# Fitting an antibody to a charged helix on D-ribose pyranase

A surface that mixes charged and nonpolar groups poses an awkward problem: a binder must cover the nonpolar patches without stripping water from nearby charges and leaving them unpaired. This site on D-ribose pyranase from Alphaproteobacteria was such a surface. A helix carried acidic side chains alongside valine and alanine, and a neighbouring strand added glutamate and arginine.

Target sequence, possibly a single domain: MKRTKLLNRHLSKLVASLGHTDEIVLADAGLPVPANVGVIDLAVSPGIPAFFDVLEALADEMIVEQAVFADEASEDLVTQIEVRLAHWAADTGKPIEHVRMSHEDFKERCSKARAVIRTGECTPYANLILVSGVPF

Starting antibody Fv: VH: EVQLVQSGAEVKKPGESLKISCKGSGYNITDSDIGWVRQMPGKGLEWMGMIYKDEGLKYYSEKFKVQVTISADKSISTAYLQWSSLKASDTAMYYCARSNIGLGHALDYWGQGTLVTVSS VL: DIVMTQTPLSLSVTPGQPASISCRSSQSQTNSKLERRFHWYLQKPGQSPQLLIYEISKRFSGVPDRFSGSGSGTDFTLKISRVEAEDVGVYYCMQGVLLPYTFGQGTKVEIK

Backbone model:
Amino acid sequence: MKRTKLLNRHLSKLVASLGHTDEIVLADAGLPVPANVGVIDLAVSPGIPAFFDVLEALADEMIVEQAVFADEASEDLVTQIEVRLAHWAADTGKPIEHVRMSHEDFKERCSKARAVIRTGECTPYANLILVSGVPF
Amino acid sequence: EVQLVQSGAEVKKPGESLKISCKGSGYNITDSDIGWVRQMPGKGLEWMGMIYKDEGLKYYSEKFKVQVTISADKSISTAYLQWSSLKASDTAMYYCARSNIGLGHALDYWGQGTLVTVSS
Amino acid sequence: DIVMTQTPLSLSVTPGQPASISCRSSQSQTNSKLERRFHWYLQKPGQSPQLLIYEISKRFSGVPDRFSGSGSGTDFTLKISRVEAEDVGVYYCMQGVLLPYTFGQGTKVEIK
């Protein structure tokens, strides 16, 4: 067993394959996925796995330089994302730029992603584009 | 009426532990984010950290990260600020305040403050 | 950490005259939605701080309309159109944009 939270072999393979500025999407259960983008579908049932459980597992394995989320996200959701991004940045010593855009623009940007990771999350707009950074 | 009521003033010696409290009245304090602010004698305000209503998440300013522990007890509507070993430089006024997400994380209600004095 | 720099640090005002306090953020946020999380507080002598202005320009409940806030980017201003005796105290700006949140050093306002 790995000593980190990230046990899923498909996610581990994805993260290991990321180059600088590659994008991945961590998505709620309802986010439409562009036809040209692969899906790693983790959803089992409503709420399982939770968005933040998967996000926290990725944080152990990945350097991120930018995180993008929708303007339409509730203030509660935004706060929870911001706190986790702040911890992530502190742990790696690398700043993470926070970018907001309309949900429509967000969906358009998802077409450039290496993959969409679909969770069971039911909270509206619980979606995050993560831009891979450099470890140095 | 929303009120934050803090525990009374404390006089302590270096090396002693201390836990001060902030109790919500008129609402359950764990329904909101609670921040802690230090004011050293004759000085300005310093944001220490926050405990969030969701999942008990916490964030500390780096200066305070190893100095204090922030916690809450939902069953009694109380937030806490705690030292395991006080120093004379911890002498200050300590405020709890409600962080209002809907107001851009503005601190809209403040406790009355707890004066902590640490001297030999 | 974002540093908030207030000027002046002290201000003596004749009653009935205007006062203006500036606050500058050490970092500009490129996301316009996040730029609005700048707030102003007043700490009257012997009292806890109180919220005056949130999100740059919005007056908190019960705050007189002689208080106004403005600004954008890195530069923010609190104005008092006519200073009254009850306005004496220390004014602080604060950013809620990026953790850790930070206060300015404070501006002491006195009546001369």

All structures and binding effects described here were predicted by computation, with no experimental measurement. Residues are numbered sequentially along each chain, without an antibody numbering scheme.

In the starting model, the heavy-chain binding loops (CDRs) followed the target helix from Glu75 to His87, while light-chain CDR-L1 reached both the helix and the strand around target Arg100. Each variant was made from, and compared with, the current lead, which at first was the starting design.

## The loops around the helix

The first variant combined heavy-chain Asp54→His, Lys58→Thr and Tyr59→His with light-chain Arg37→Lys, and was predicted to weaken binding greatly. In the lead, heavy-chain Tyr59 lay against target Ala86 and His87, heavy-chain Lys58 made a backbone hydrogen bond to that histidine, and heavy-chain Asp54 grazed target Gln80. Light-chain Arg37 formed salt bridges with target Glu75 and Glu82, though it also sat near the positive target Arg100. The variant could not be placed reliably on the target, and no single replacement could be blamed.

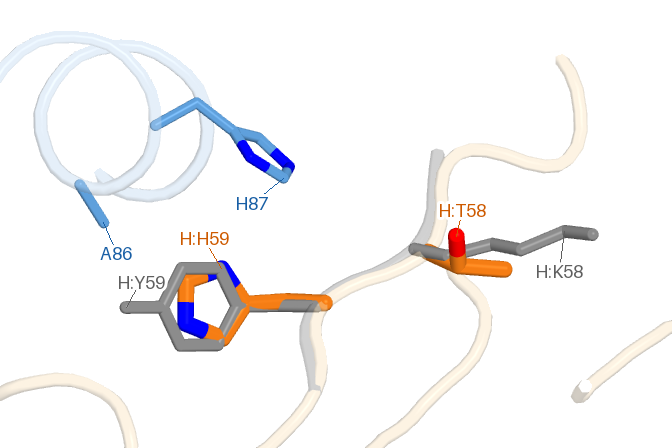
Heavy-chain Tyr59→His and Lys58→Thr are overlaid on the lead's pose near target Ala86 and His87, with old side chains gray, new ones orange and target residues blue. Here and below, any dashes link polar atoms that lie close in one sampled model; a bond that most other predictions lack is treated as absent in the text.

Heavy-chain Asp33→Tyr and Tyr52→Ala, together with light-chain Arg37→Lys and Leu99→Tyr, gave a large predicted loss. Heavy-chain Tyr52 had covered target Thr79 and Val83, heavy-chain Asp33 had brushed target Thr79, and light-chain Leu99 had rested on target Val83 and Ala86. Trimming one packing side chain while enlarging another may have spoiled the fit, but no dependable pose emerged to show it.

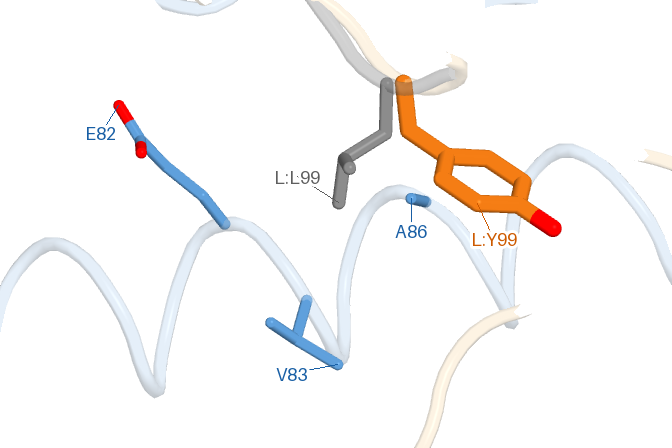
Light-chain Leu99→Tyr is overlaid on the lead's pose beside target Glu82, Val83 and Ala86.

With heavy-chain Asp54→His and Ile101→Phe plus light-chain Asn31→Trp and Arg37→Tyr, predicted affinity was much lower. Heavy-chain Ile101 had lain against target Glu75 and Asp76, and light-chain Asn31 against target Arg100. The new arrangement was uncertain. Crowding by the added rings was one possible cause, and a neutral tyrosine could not have kept the salt bridges of light-chain Arg37.

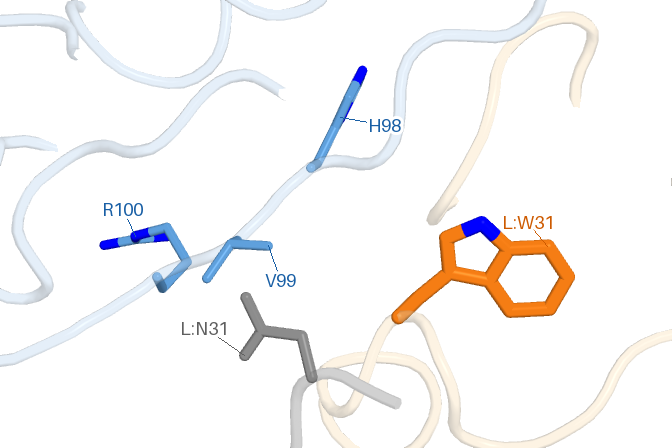
Light-chain Asn31→Trp is superimposed on the lead's pose near target His98, Val99 and Arg100.

## Side chains resting on the strand and helix

Light-chain Asn31→Tyr alone was predicted to weaken binding sharply. The small amide had fitted against target Arg100, whereas the tyrosine variant had no trustworthy placement. Aromatic rings often stack well on arginine, but this position may have lacked room for a rigid ring.

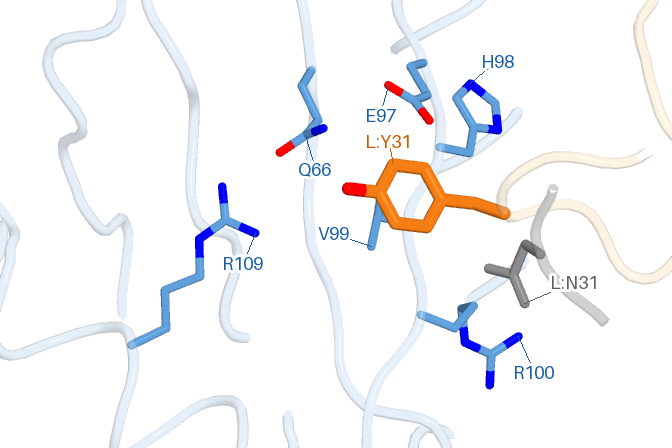
Light-chain Asn31→Tyr is overlaid on the lead's pose near target Gln66 and Glu97 through Arg100.

Light-chain Leu99→Trp, in CDR-L3, produced a large predicted loss. Leucine had matched the small nonpolar patch formed by target Val83 and Ala86, and the tryptophan's contacts could not be established. Taken with the earlier tyrosine here, the result suggested that shape mattered more than extra hydrophobic area.

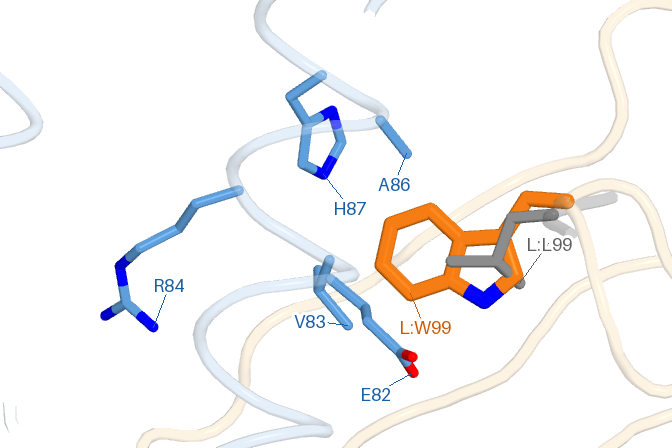
Light-chain Leu99→Trp is laid onto the lead's pose by target Val83, Ala86 and His87.

For heavy-chain Ile101→Asp, in CDR-H3, predicted affinity was far lower. Isoleucine had packed against target Glu75 and Asp76 without bringing a charge of its own. No reliable complex was found for the variant, but a carboxylate there would probably have been repelled by both acids while offering less packing surface.

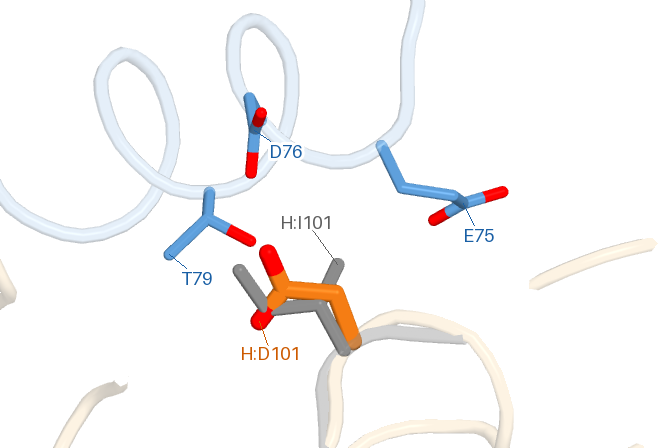
Heavy-chain Ile101→Asp is overlaid on the lead's pose next to target Glu75, Asp76 and Thr79.

Heavy-chain Leu57→Val, in CDR-H2, was predicted to weaken binding markedly. Leucine had reached target Val83 and Arg84, and with valine the binding mode became uncertain. Valine is also nonpolar, but it is shorter and branches nearer the backbone, so it may have fallen short of the helix.

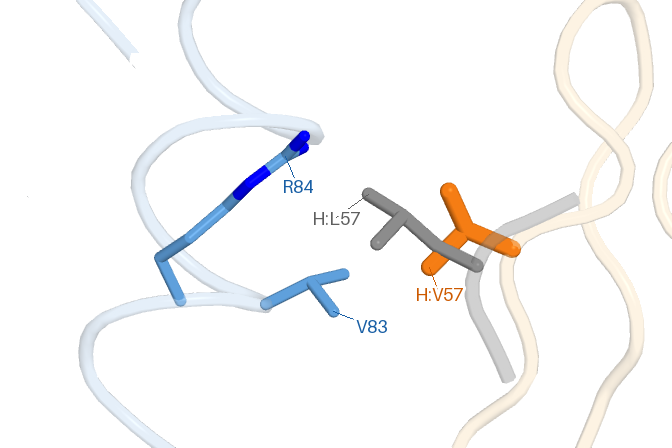
Heavy-chain Leu57→Val is shown with target Val83 and Arg84.

Heavy-chain Tyr59→Arg brought a large predicted loss. The tyrosine ring had offered a broad face to target Ala86 and His87, and the variant had no convincing pose. A flexible, charged chain was plausibly a poor substitute for that ring. The starting design remained the current lead.

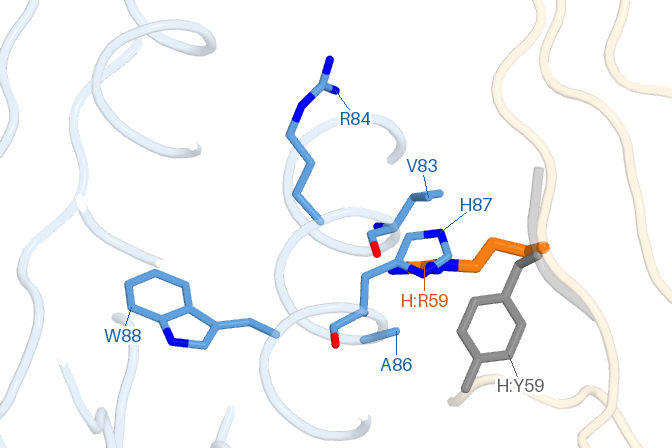
Heavy-chain Tyr59→Arg is superimposed on the lead's pose near target Arg84, Ala86 and His87.

## CDR-L1 between helix and strand

Light-chain Leu34→Gln was predicted to strengthen binding greatly. Leucine had only skimmed target Glu82 and His98, whereas glutamine hydrogen-bonded to target Glu82 and Arg100. An amide can donate a hydrogen bond to a carboxylate and accept one from arginine, which likely suited this spot between opposite charges. This variant became the current lead.

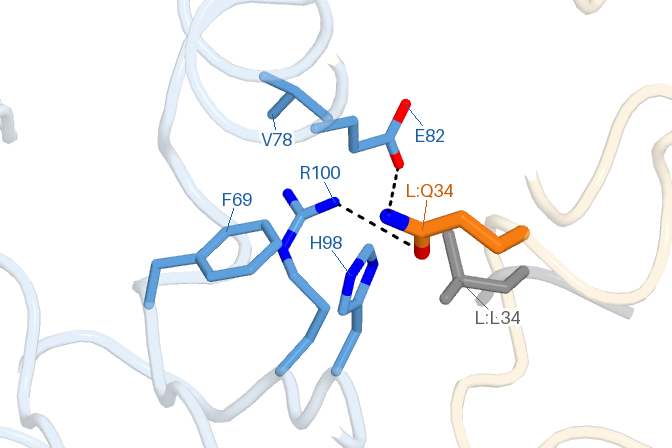
Light-chain Leu34→Gln is shown among target Phe69, Val78, Glu82, His98 and Arg100.

Light-chain Thr30→Ser left predicted affinity about the same. In the current lead, threonine made only glancing contact with target Glu97, His98 and Val99, while serine hydrogen-bonded to that glutamate. Such a bond may do little more than replace one to water. The replacement was not kept.

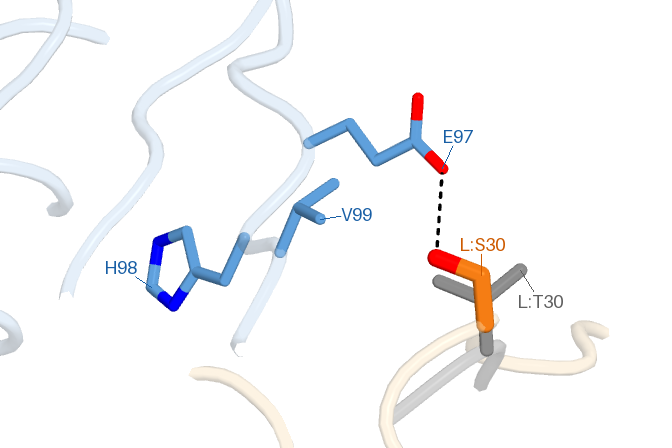
Light-chain Thr30→Ser appears beside target Glu97, His98 and Val99.

## The heavy-chain loops and their light-chain neighbours

Combining heavy-chain Tyr52→Phe, Asp54→Ala and Leu57→Thr with light-chain Leu98→Gly led to a large predicted loss. Heavy-chain Tyr52 and Leu57 had both lain against target Val83. Heavy-chain Asp54 had only brushed target Gln80 and Arg84, as light-chain Leu98 had target His98. The variant could not be positioned with confidence. Shortening heavy-chain Leu57 echoed the valine result, though its share of this loss was not isolated.

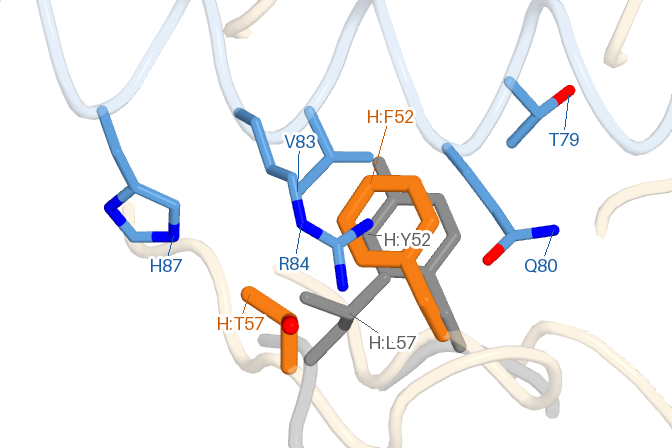
Heavy-chain Tyr52→Phe and Leu57→Thr are overlaid on the lead's pose along target Thr79, Gln80, Val83 and Arg84.

Heavy-chain Ser99→Gly, in CDR-H3, gave a predicted gain. Neither residue touched the target consistently, but contacts moved elsewhere. Heavy-chain Tyr52 gained a hydrogen bond to target Asp76 and left target Val83, while heavy-chain Leu57 shifted from target Arg84 to Gln80. Glycine's backbone freedom may have let the loops settle differently. The replacement was carried forward alongside light-chain Gln34.

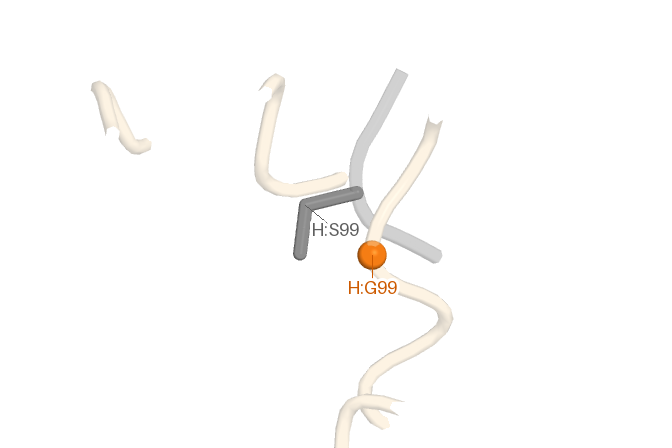
Heavy-chain Ser99→Gly is shown with no target residue near enough to draw.

After heavy-chain Asp54→Phe, predicted affinity was much lower. Neither side chain held a steady contact with the target, but the pose shifted and light-chain Arg37 was no longer close to target Arg100. Separating like charges should not be harmful in itself, so the contacts did not explain this loss.

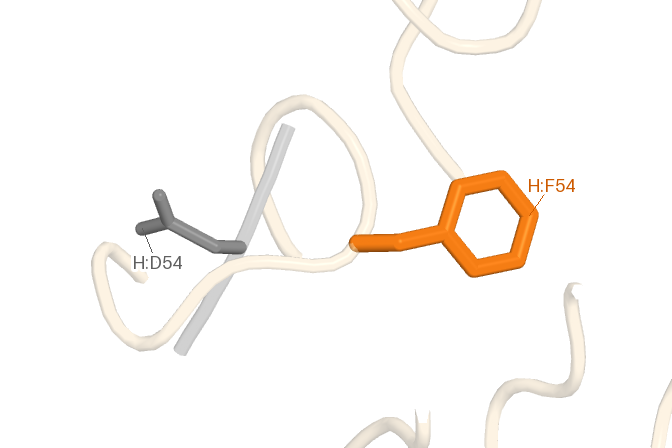
Heavy-chain Asp54→Phe is shown with no target residue within drawing range.

Heavy-chain Ser32→Ala, Ile101→Gly and His105→Arg, with light-chain Leu98→Gln, were predicted to weaken binding. Heavy-chain Arg105 hydrogen-bonded to target Thr79, where histidine had packed. However, heavy-chain Gly101 kept only a trace of isoleucine's contact with target Glu75, and light-chain Gln98 lost leucine's packing against target His98. Heavy-chain position 32 had no stable contact in either form. The lost packing may have outweighed the new bond, and the lead stayed unchanged.

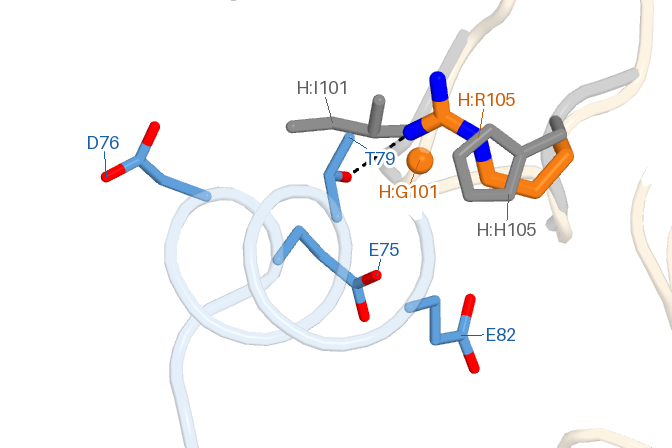
Heavy-chain His105→Arg and Ile101→Gly appear with target Glu75, Asp76, Thr79 and Glu82.

## CDR-H2 at the acidic end of the helix

Heavy-chain Tyr52→Phe on its own made no appreciable difference to predicted binding. Tyrosine had hydrogen-bonded to target Asp76 and leaned on target Thr79 and Gln80. Phenylalanine, lacking the hydroxyl, covered target Thr79 and Val83, and heavy-chain Asp54 came against target Gln80. The new packing apparently balanced the lost bond, and the variant was not adopted.

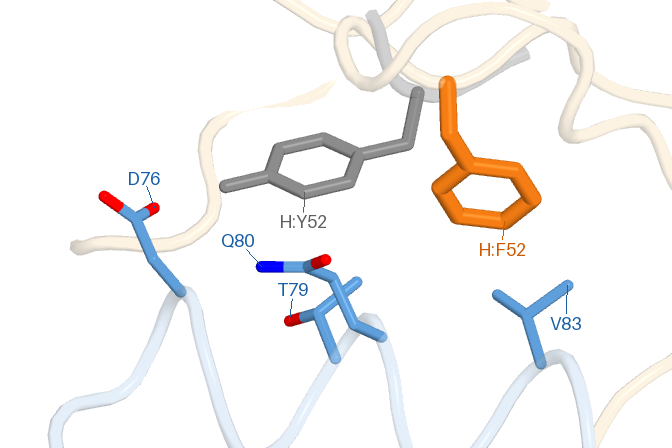
Heavy-chain Tyr52→Phe is shown against target Asp76, Thr79, Gln80 and Val83.

Heavy-chain Tyr52→Phe and Asp54→Phe, joined by light-chain Asn31→Arg and Glu35→Ser, were predicted to strengthen binding. Heavy-chain Phe52 again traded the hydrogen bond for contact with target Val83. Heavy-chain Phe54 now lay across target Asp76, Thr79 and Gln80, where aspartate had made no steady contact, and heavy-chain Leu57 regained target Arg84. Light-chain Arg31 brushed target Gln66, Glu97, Val99 and Arg100, whereas asparagine had grazed only the valine. Light-chain position 35 had no lasting contact before or after, and light-chain Lys33 came near the like charge of target Arg100.

Removing the hydroxyl at heavy-chain position 52 may have allowed the neighbouring ring to reach the helix, although the light-chain replacements could also have contributed. All four passed into the current lead.

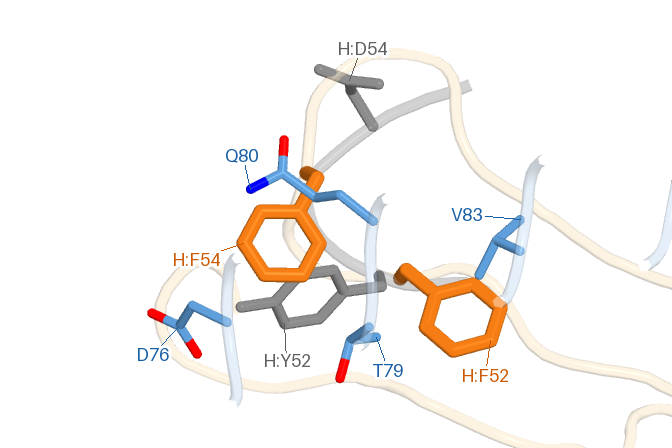
Heavy-chain Tyr52→Phe and Asp54→Phe are shown with target Asp76, Thr79, Gln80 and Val83.

Heavy-chain Lys53→Asn caused a large predicted loss. The salt bridge to target Asp76 became a hydrogen bond, and heavy-chain Phe54 lost its packing on the helix. A new hydrogen bond from heavy-chain His105 to target Thr79, and another between the backbones of light-chain Arg31 and target Arg100, did not compensate. The lysine probably both paired with the acid and held its loop against the target.

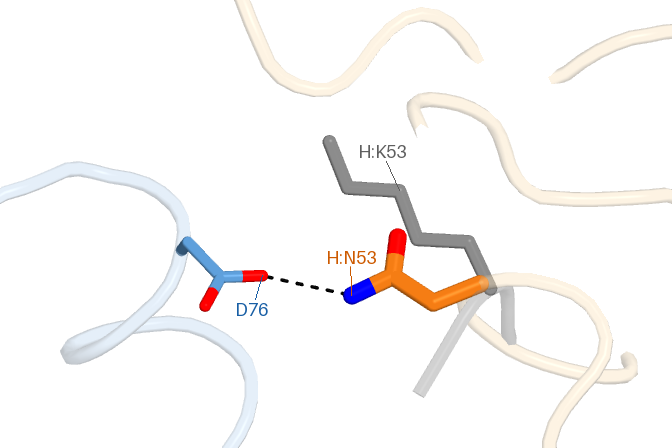
Heavy-chain Lys53→Asn is shown facing target Asp76.

## The interface as a whole

The best design carried heavy-chain Tyr52→Phe, Asp54→Phe and Ser99→Gly with light-chain Asn31→Arg, Leu34→Gln and Glu35→Ser. Its predicted affinity was much higher than that of the starting design, and its interface was modelled with confidence.

Final sequence: VH: EVQLVQSGAEVKKPGESLKISCKGSGYNITDSDIGWVRQMPGKGLEWMGMIFKFEGLKYYSEKFKVQVTISADKSISTAYLQWSSLKASDTAMYYCARGNIGLGHALDYWGQGTLVTVSS VL: DIVMTQTPLSLSVTPGQPASISCRSSQSQTRSKQSRRFHWYLQKPGQSPQLLIYEISKRFSGVPDRFSGSGSGTDFTLKISRVEAEDVGVYYCMQGVLLPYTFGQGTKVEIK

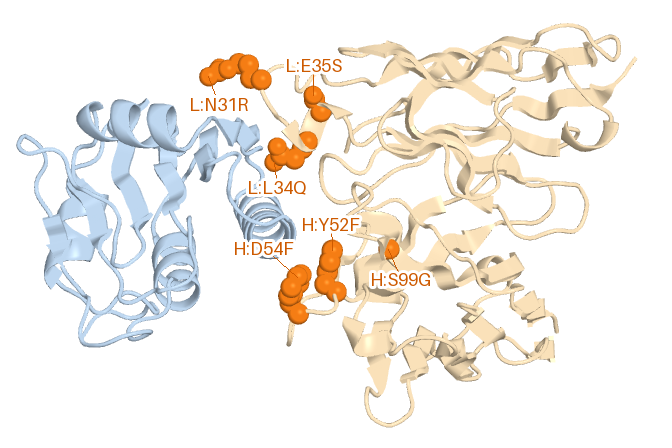
The whole final complex is shown with the target pale blue, the binder pale orange and the side chains that differ from the start as orange spheres.

The predictions favored polar partners for the target's charges. The clearest cases were a positive side chain at heavy-chain position 53, facing target Asp76, and an amide at light-chain position 34, between target Glu82 and Arg100. Light-chain Arg37 kept its salt bridges to target Glu75 and Glu82, though it was never replaced alone.

Along the helix, they favored well-fitted nonpolar and aromatic side chains: heavy-chain Leu57 and light-chain Leu99 around target Val83, heavy-chain Tyr59 on target Ala86 and His87, and heavy-chain Ile101 by target Glu75 and Thr79. Heavy-chain Gly99 appeared to help indirectly, while heavy-chain Phe52 and Phe54 were favored only in combination with light-chain Arg31 and Ser35.

The predictions argued against an acid facing target Glu75 and Asp76, large rings at light-chain positions 31 and 99, and shortening heavy-chain Leu57. They also disfavored arginine at heavy-chain position 59, introducing heavy-chain Phe54 alone, and giving up the salt bridge of heavy-chain Lys53 for a hydrogen bond.